# Mutating a minibinder against a GFA family protein

## The starting design

The starting design is a helical minibinder of 71 residues, and its target is a GFA family protein from an unclassified Phenylobacterium.

Target sequence: MRGSCHCGRIAYTLDETPTQAIECNCSICRRRGSILAFAKPEGFHLETSRDEIAVYTWNTGVIRHQFCRTCGCAPFAEGLGPNGPMVAINLRCAEDLDLSSVTVTAFDGAHQIPGPADQP

Starting binder sequence: SREELRELLERLKEAFSRGDYAAFQEIFSRIEERYKDAANEIGPAYFFYMQNRSPDVFRRFLDRLIEEAAQ

Predicted structure:
């Protein structure tokens, strides 16, 4: 599977095409409208130099939200999963994926992440 | 089996609570191998709760999974 930002400057491939994703209701996810699948770094192949990619962090700074400096799209984020580094893939940036074929589950990040850290 | 999953989840919770990340990772790998649906719930929960330094929230999430496995 291939994904990219709108202008194409950020591009990546995934070894496996996701069939499951989540829609998180936390403050940043609801603003971006992200539909997130999760992949290990070994199966995520970034084609863009990291020097060309902007990163947004907030709260603890653990999750790094990559976005395009030119078109503003946020194709992926990086953080820590149970087994170490993990990539959250925004499937809205997938090029050939039919999102209706993906099982999307609501994930309650806002009520499970209480306090001022979730709200700016 | 559900009993095996429940035991693995209990051990995962114990490793998490004591800060033993090597044990935590080993146990999660065993869950990921045999209990993919459970691993797919744990991954996103861990990913987001590290952002907010919310170990109590993650622990309660694991308690819910343990309870479900006991039924």
């Amino acid at each position: 599977m291939r994904g990219s930002c709108h202008c194409g400057r950020i591009a990546y491939t995934l070894d496996e095409t996701p069939t499951q994703a989540i829609e998180c209701n936390c403050s940043i996810c609801r603003r971006r409208g992200s539909i997130l699948a999760f992949a290990k770094p070994e199966g995520f192949h970034l084609e863009t130099s990291r020097d060309e990619i902007a990163v947004y962090t907030w709260n603890t700074g653990v999750i790094r939200h990559q976005f395009c400096r030119t078109c503003g799209c946020a194709p992926f984020a990086e953080g820590l999963g149970p087994n170490g580094p993990m990539v959250a893939i925004n499937l809205r940036c997938a090029e050939d994926l039919d999102l209706s074929s993906v099982t999307v589950t609501a994930f309650d990040g806002a009520h499970q992440i209480p306090g001022p850290a979730d709200q700016p | 089996s559900r009993e095996e999953l429940r035991e693995l989840l209990e051990r995962l919770k114990e490793a998490f609570s004591r800060g033993d990340y090597a044990a935590f990772q080993e146990i999660f790998s065993r869950i990921e191998e045999r209990y993919k649906d459970a691993a797919n719930e744990i991954g996103p929960a861990y990913f987001f709760y590290m952002q907010n330094r919310s170990p109590d929230v993650f622990r309660r999430f694991l308690d819910r999974l343990i309870e479900e496995a006991a039924q």

All structures and binding outcomes here are computed predictions, with no measurements behind them.

The binder's helix 3 supplies most of the interface. Its F47 lies against a largely nonpolar patch including target F38, I63, M86 and A88, while its F48 and Y49 meet target F107. On helix 2, binder F24, Q25 and F28 rest against the target loop carrying P82 and N83.

## Q25N+P44E+A45G

When Q25N+P44E+A45G is introduced into the starting design, predicted binding is greatly weakened. Originally, these residues touch target N83, F38 and F107, respectively. The variant cannot be placed reliably, so its contacts are unknown. A charge beside an aromatic ring, or a flexible glycine within a helix, may be responsible. The start remains the running best.

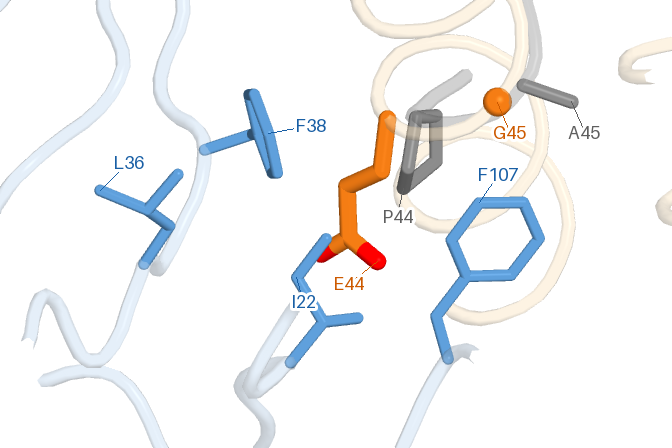
P44E and A45G near target F38 and F107, with old side chains gray, new ones orange and target residues blue. Here and below, any dashes link polar atoms that lie close in one sampled model; the description keeps to bonds found in a majority of the models.

## Q51R

The model says Q51R weakens the interface. The glutamine touches target I63 and hydrogen-bonds through its backbone to target T60. Arginine engages target H65 instead, suggesting that the longer side chain fits the original site poorly.

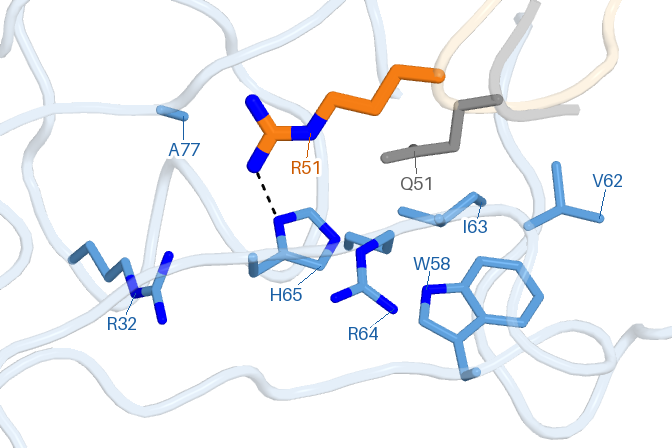
Q51R beside target W58, I63 and H65.

## N52K

For N52K, the prediction is essentially unchanged binding. Lysine gives up a hydrogen bond to target N59, keeps target I113 and adds packing against target W58. The exchange appears even, and the mutation is not kept.

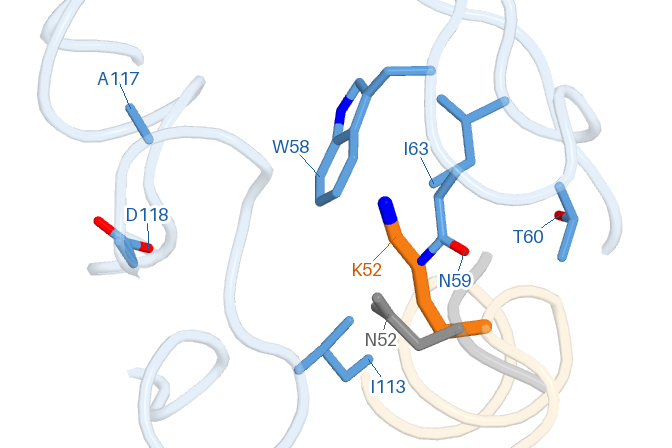
N52K near target W58, N59 and I113.

## F28Y+E32V+M50P

F28Y+E32V+M50P is expected to leave the binder holding less tightly. Tyrosine preserves the contacts with target P82 and N83, but valine loses the salt bridge to target K40. Proline gains contacts with target T60 and V62, yet may strain helix 3. These effects cannot be separated here.

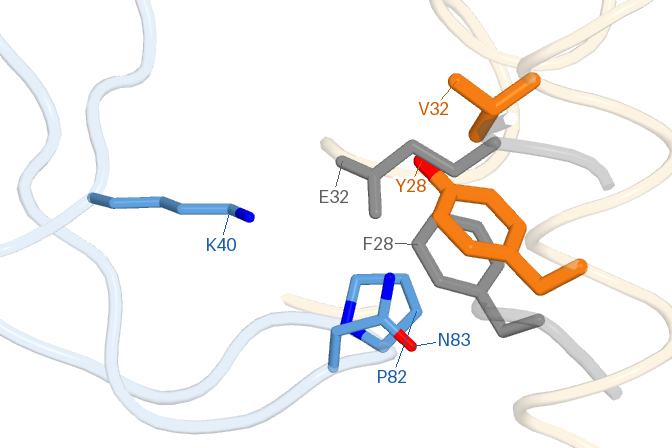
F28Y and E32V with target K40, P82 and N83.

## F28L+Y49F+V57I

Swapped into the running best, F28L+Y49F+V57I severely impairs modelled binding. Leucine reaches target P82 but not N83, isoleucine only grazes target Q112, and phenylalanine retains the tyrosine's partners. Thinner packing at two separate sites may contribute.

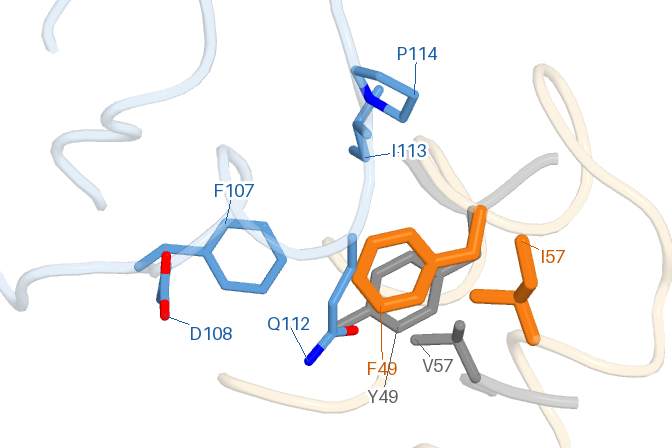
Y49F and V57I near target F107, Q112 and I113.

## F28Y+G43L+F47W

When F28Y+G43L+F47W is introduced, predicted binding improves. Tryptophan keeps the phenylalanine's partners and adds target A77 and V87. Leucine leans on target F38, where glycine offers no side chain, and tyrosine holds target P82 and N83. Fuller nonpolar packing plausibly helps, though no single mutation can take the credit. This variant becomes the running best.

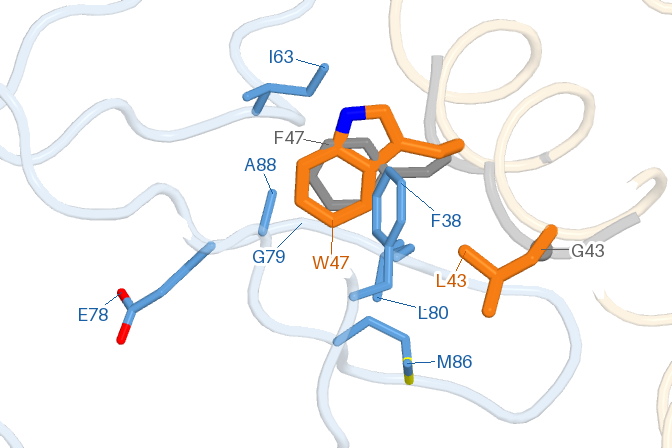
F47W and G43L among target F38, I63, M86 and A88.

## R60P

According to the model, R60P weakens the interface. Neither residue makes lasting contact with the target, so the contacts do not explain the loss. Proline lacks a backbone amide hydrogen and may disturb helix 4.

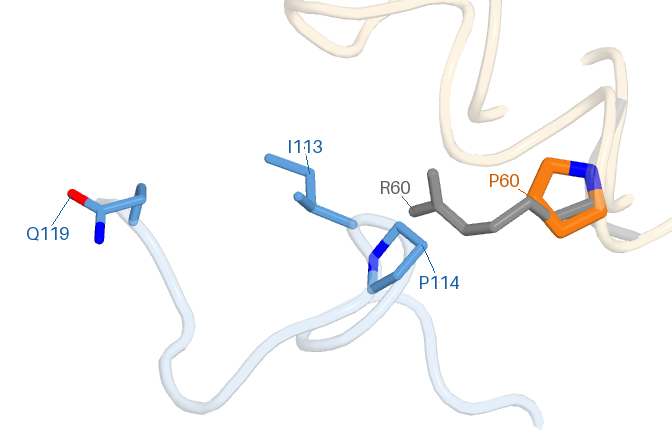
R60P with target I113, P114 and Q119.

## Y28D+N52A+V57G

The computed call on Y28D+N52A+V57G is much weaker binding. Aspartate touches target P82 and hydrogen-bonds to target N83, but offers no ring. Alanine loses the packing on target Q112, and glycine lets go of target Q112 and I113. Shrinking all three side chains probably sacrifices too much buried surface.

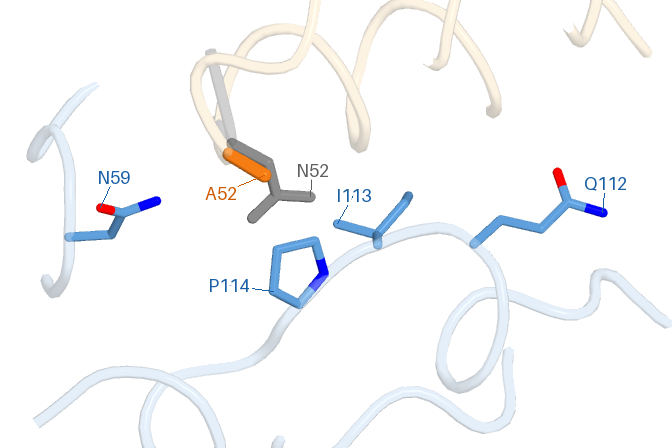
N52A near target N59, Q112, I113 and P114.

## E32Y+Y46W+R53K

E32Y+Y46W+R53K is predicted to loosen the binder's hold. Tyrosine forfeits the salt bridge to target K40, while tryptophan trades packing on target L80 for a hydrogen bond to the backbone of target G81. Lysine, like arginine, touches target T60. Either lost contact could matter.

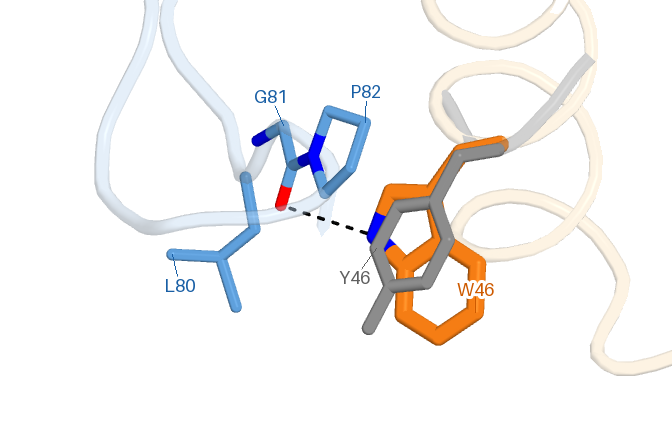
Y46W beside target L80, G81 and P82.

## N52D+F61L+R64F

Placed in the running best, N52D+F61L+R64F impairs predicted binding. Binder position 52 shifts from target Q112 to I113, perhaps an unfavorable neighbor for a charge. Binder positions 61 and 64 have no persistent target contact before or after, so any effect there may be indirect.

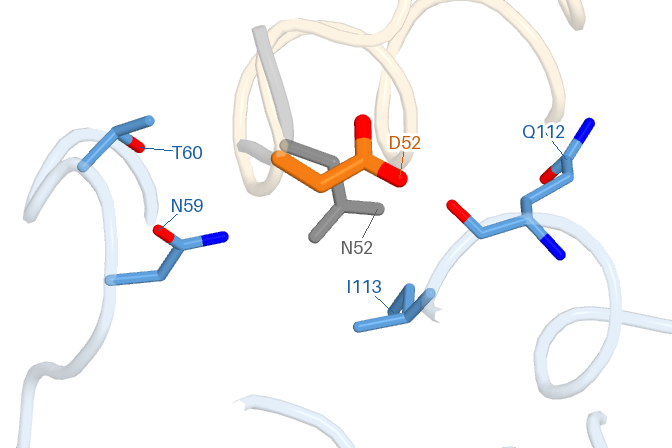
N52D near target N59, Q112 and I113.

## Y28P

When Y28P is introduced, computed binding drops sharply. Proline still touches target P82 but loses N83. Removing the ring and distorting helix 2 are both plausible costs.

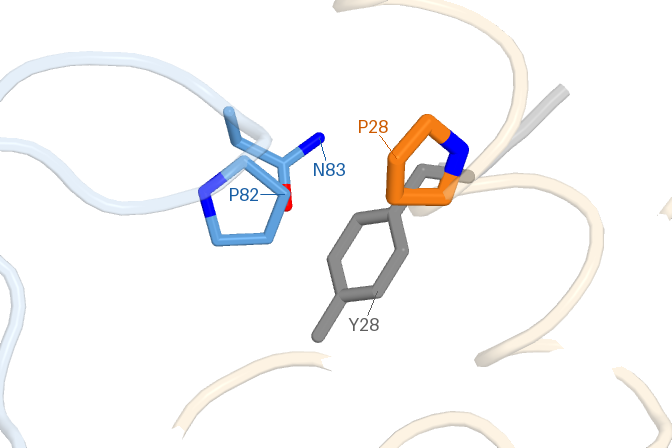
Y28P beside target P82 and N83.

## P44F+Y46M+W47I

The model says P44F+Y46M+W47I greatly weakens the interface. In the running best, these residues cover a broad surface including target I22, F38, L80 and A88. No dependable bound arrangement emerges for the variant, so disruption of this central packing is only an inference.

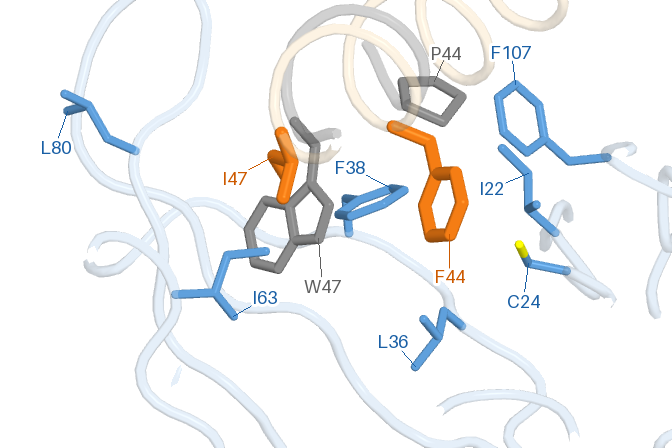
W47I and P44F with target I22, F38, I63 and F107.

## F48H

For F48H, the prediction is improved binding. Phenylalanine contacts target C24, C26 and F107; histidine leaves C24, keeps the others and adds target G109 and I113. A smaller, more polar ring may suit this site better. The gain comes despite a lost salt bridge between binder E32 and target K40, and F48H joins the running best.

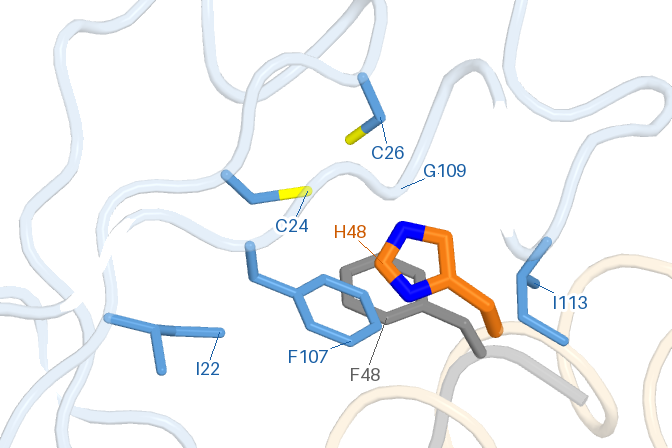
F48H among target C24, C26, F107, G109 and I113.

## Y21E

Y21E is expected to leave the binder holding about as tightly. The tyrosine's hydrogen bond to the backbone of target P82 disappears, and glutamate finds no regular partner, suggesting that this bond contributes little. The running best keeps its tyrosine.

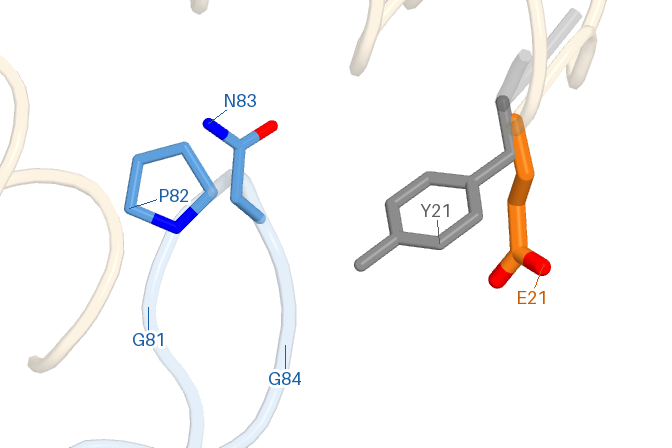
Y21E near target G81, P82 and N83.

## L43F

Swapped into the running best, L43F impairs modelled binding. Phenylalanine adds target G81 and M86 to the leucine's partners, F38 and P82. However, binder P44, Y46 and W47 lose target F38, L80 and A77, respectively. The larger ring seems to crowd its neighbors.

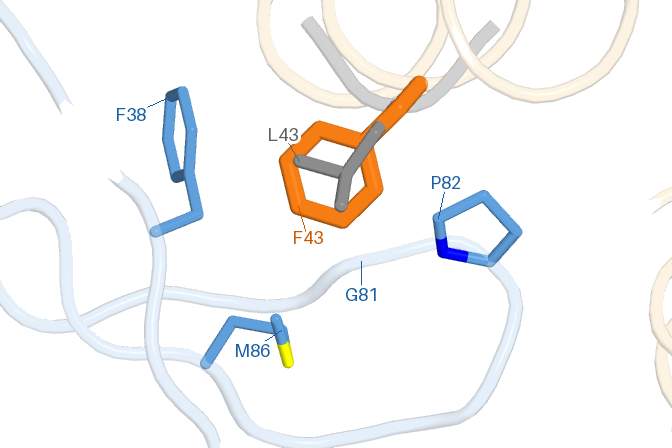
L43F with target F38, G81, P82 and M86.

## R6L+Q51E+V57G

When R6L+Q51E+V57G is introduced, predicted binding weakens. Glutamate retains the glutamine's partners and adds a hydrogen bond to target H65, while binder position 6 stays off the interface. Glycine gives up the valine's packing on target I113 and P114. That loss or the new charge could be responsible.

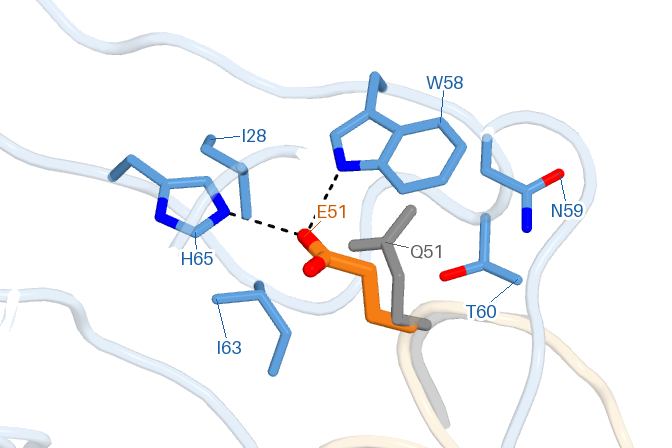
Q51E among target W58, N59, T60, I63 and H65.

## N40T+W47I+F58I

In the model, N40T+W47I+F58I weakens the interface severely. Threonine preserves the hydrogen bond to target Q20, and binder position 58 has no stable target contact either way. Binder I47 keeps only target F38 and I63 from the tryptophan's broad patch. Underfilling there is a likely cause, though it is not isolated.

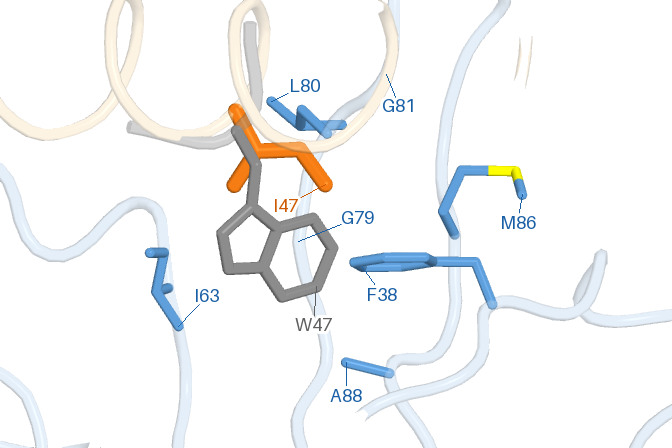
W47I with target F38, I63, M86 and A88.

## E41A+Y49R+F58E

The computed call on E41A+Y49R+F58E is much weaker binding. Alanine loses a glancing contact with target F107, and arginine exchanges one with target I113 for a hydrogen bond to the backbone of target Q112. These changes hardly explain the drop. Binder position 58 stays off the target, but a charge there might destabilize the binder's own fold.

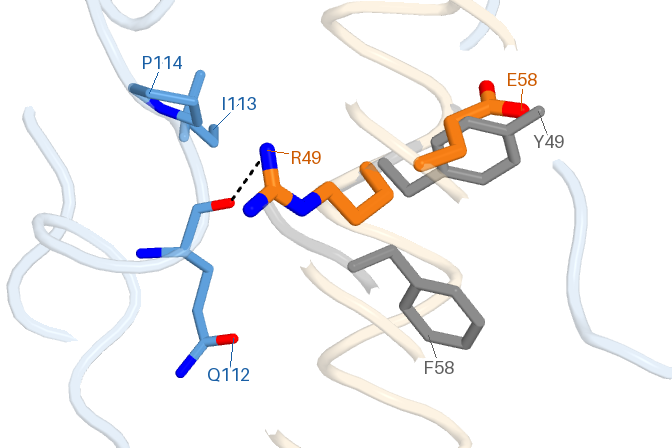
Y49R and F58E with target Q112, I113 and P114.

## The resulting design

The best design overall carries F28Y+G43L+F47W+F48H. Its predicted binding is far better than the start's, and its interface is modelled with confidence.

Final binder sequence: SREELRELLERLKEAFSRGDYAAFQEIYSRIEERYKDAANEILPAYWHYMQNRSPDVFRRFLDRLIEEAAQ

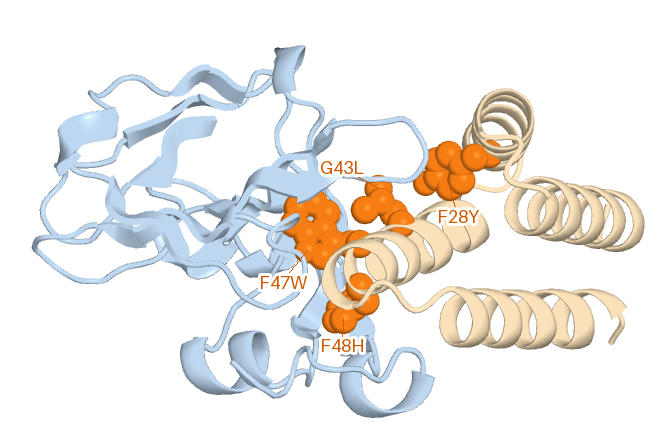
The final complex, with the target pale blue, the binder pale orange and side chains that differ from the start as orange spheres.

## What this target wants

The predictions favor an interface carried by binder helix 3. They point to a large aromatic at position 47, against target F38, I63, M86 and A88, with leucine rather than phenylalanine at 43, although the tryptophan is never tested alone. Single mutations support histidine over phenylalanine at binder position 48 and glutamine over arginine at 51. Binder P44 and Y46 supply the surrounding packing.

On the flanks, the favored designs keep an aromatic ring at binder position 28 against target P82 and N83, and valine at binder position 57 near target I113. Y21E and N52K appear tolerated.

The predictions disfavor new prolines within helices and combinations that shrink binder residues 28, 47 or 57 or replace binder F58. They also caution against extra bulk that gains contacts at its neighbors' expense.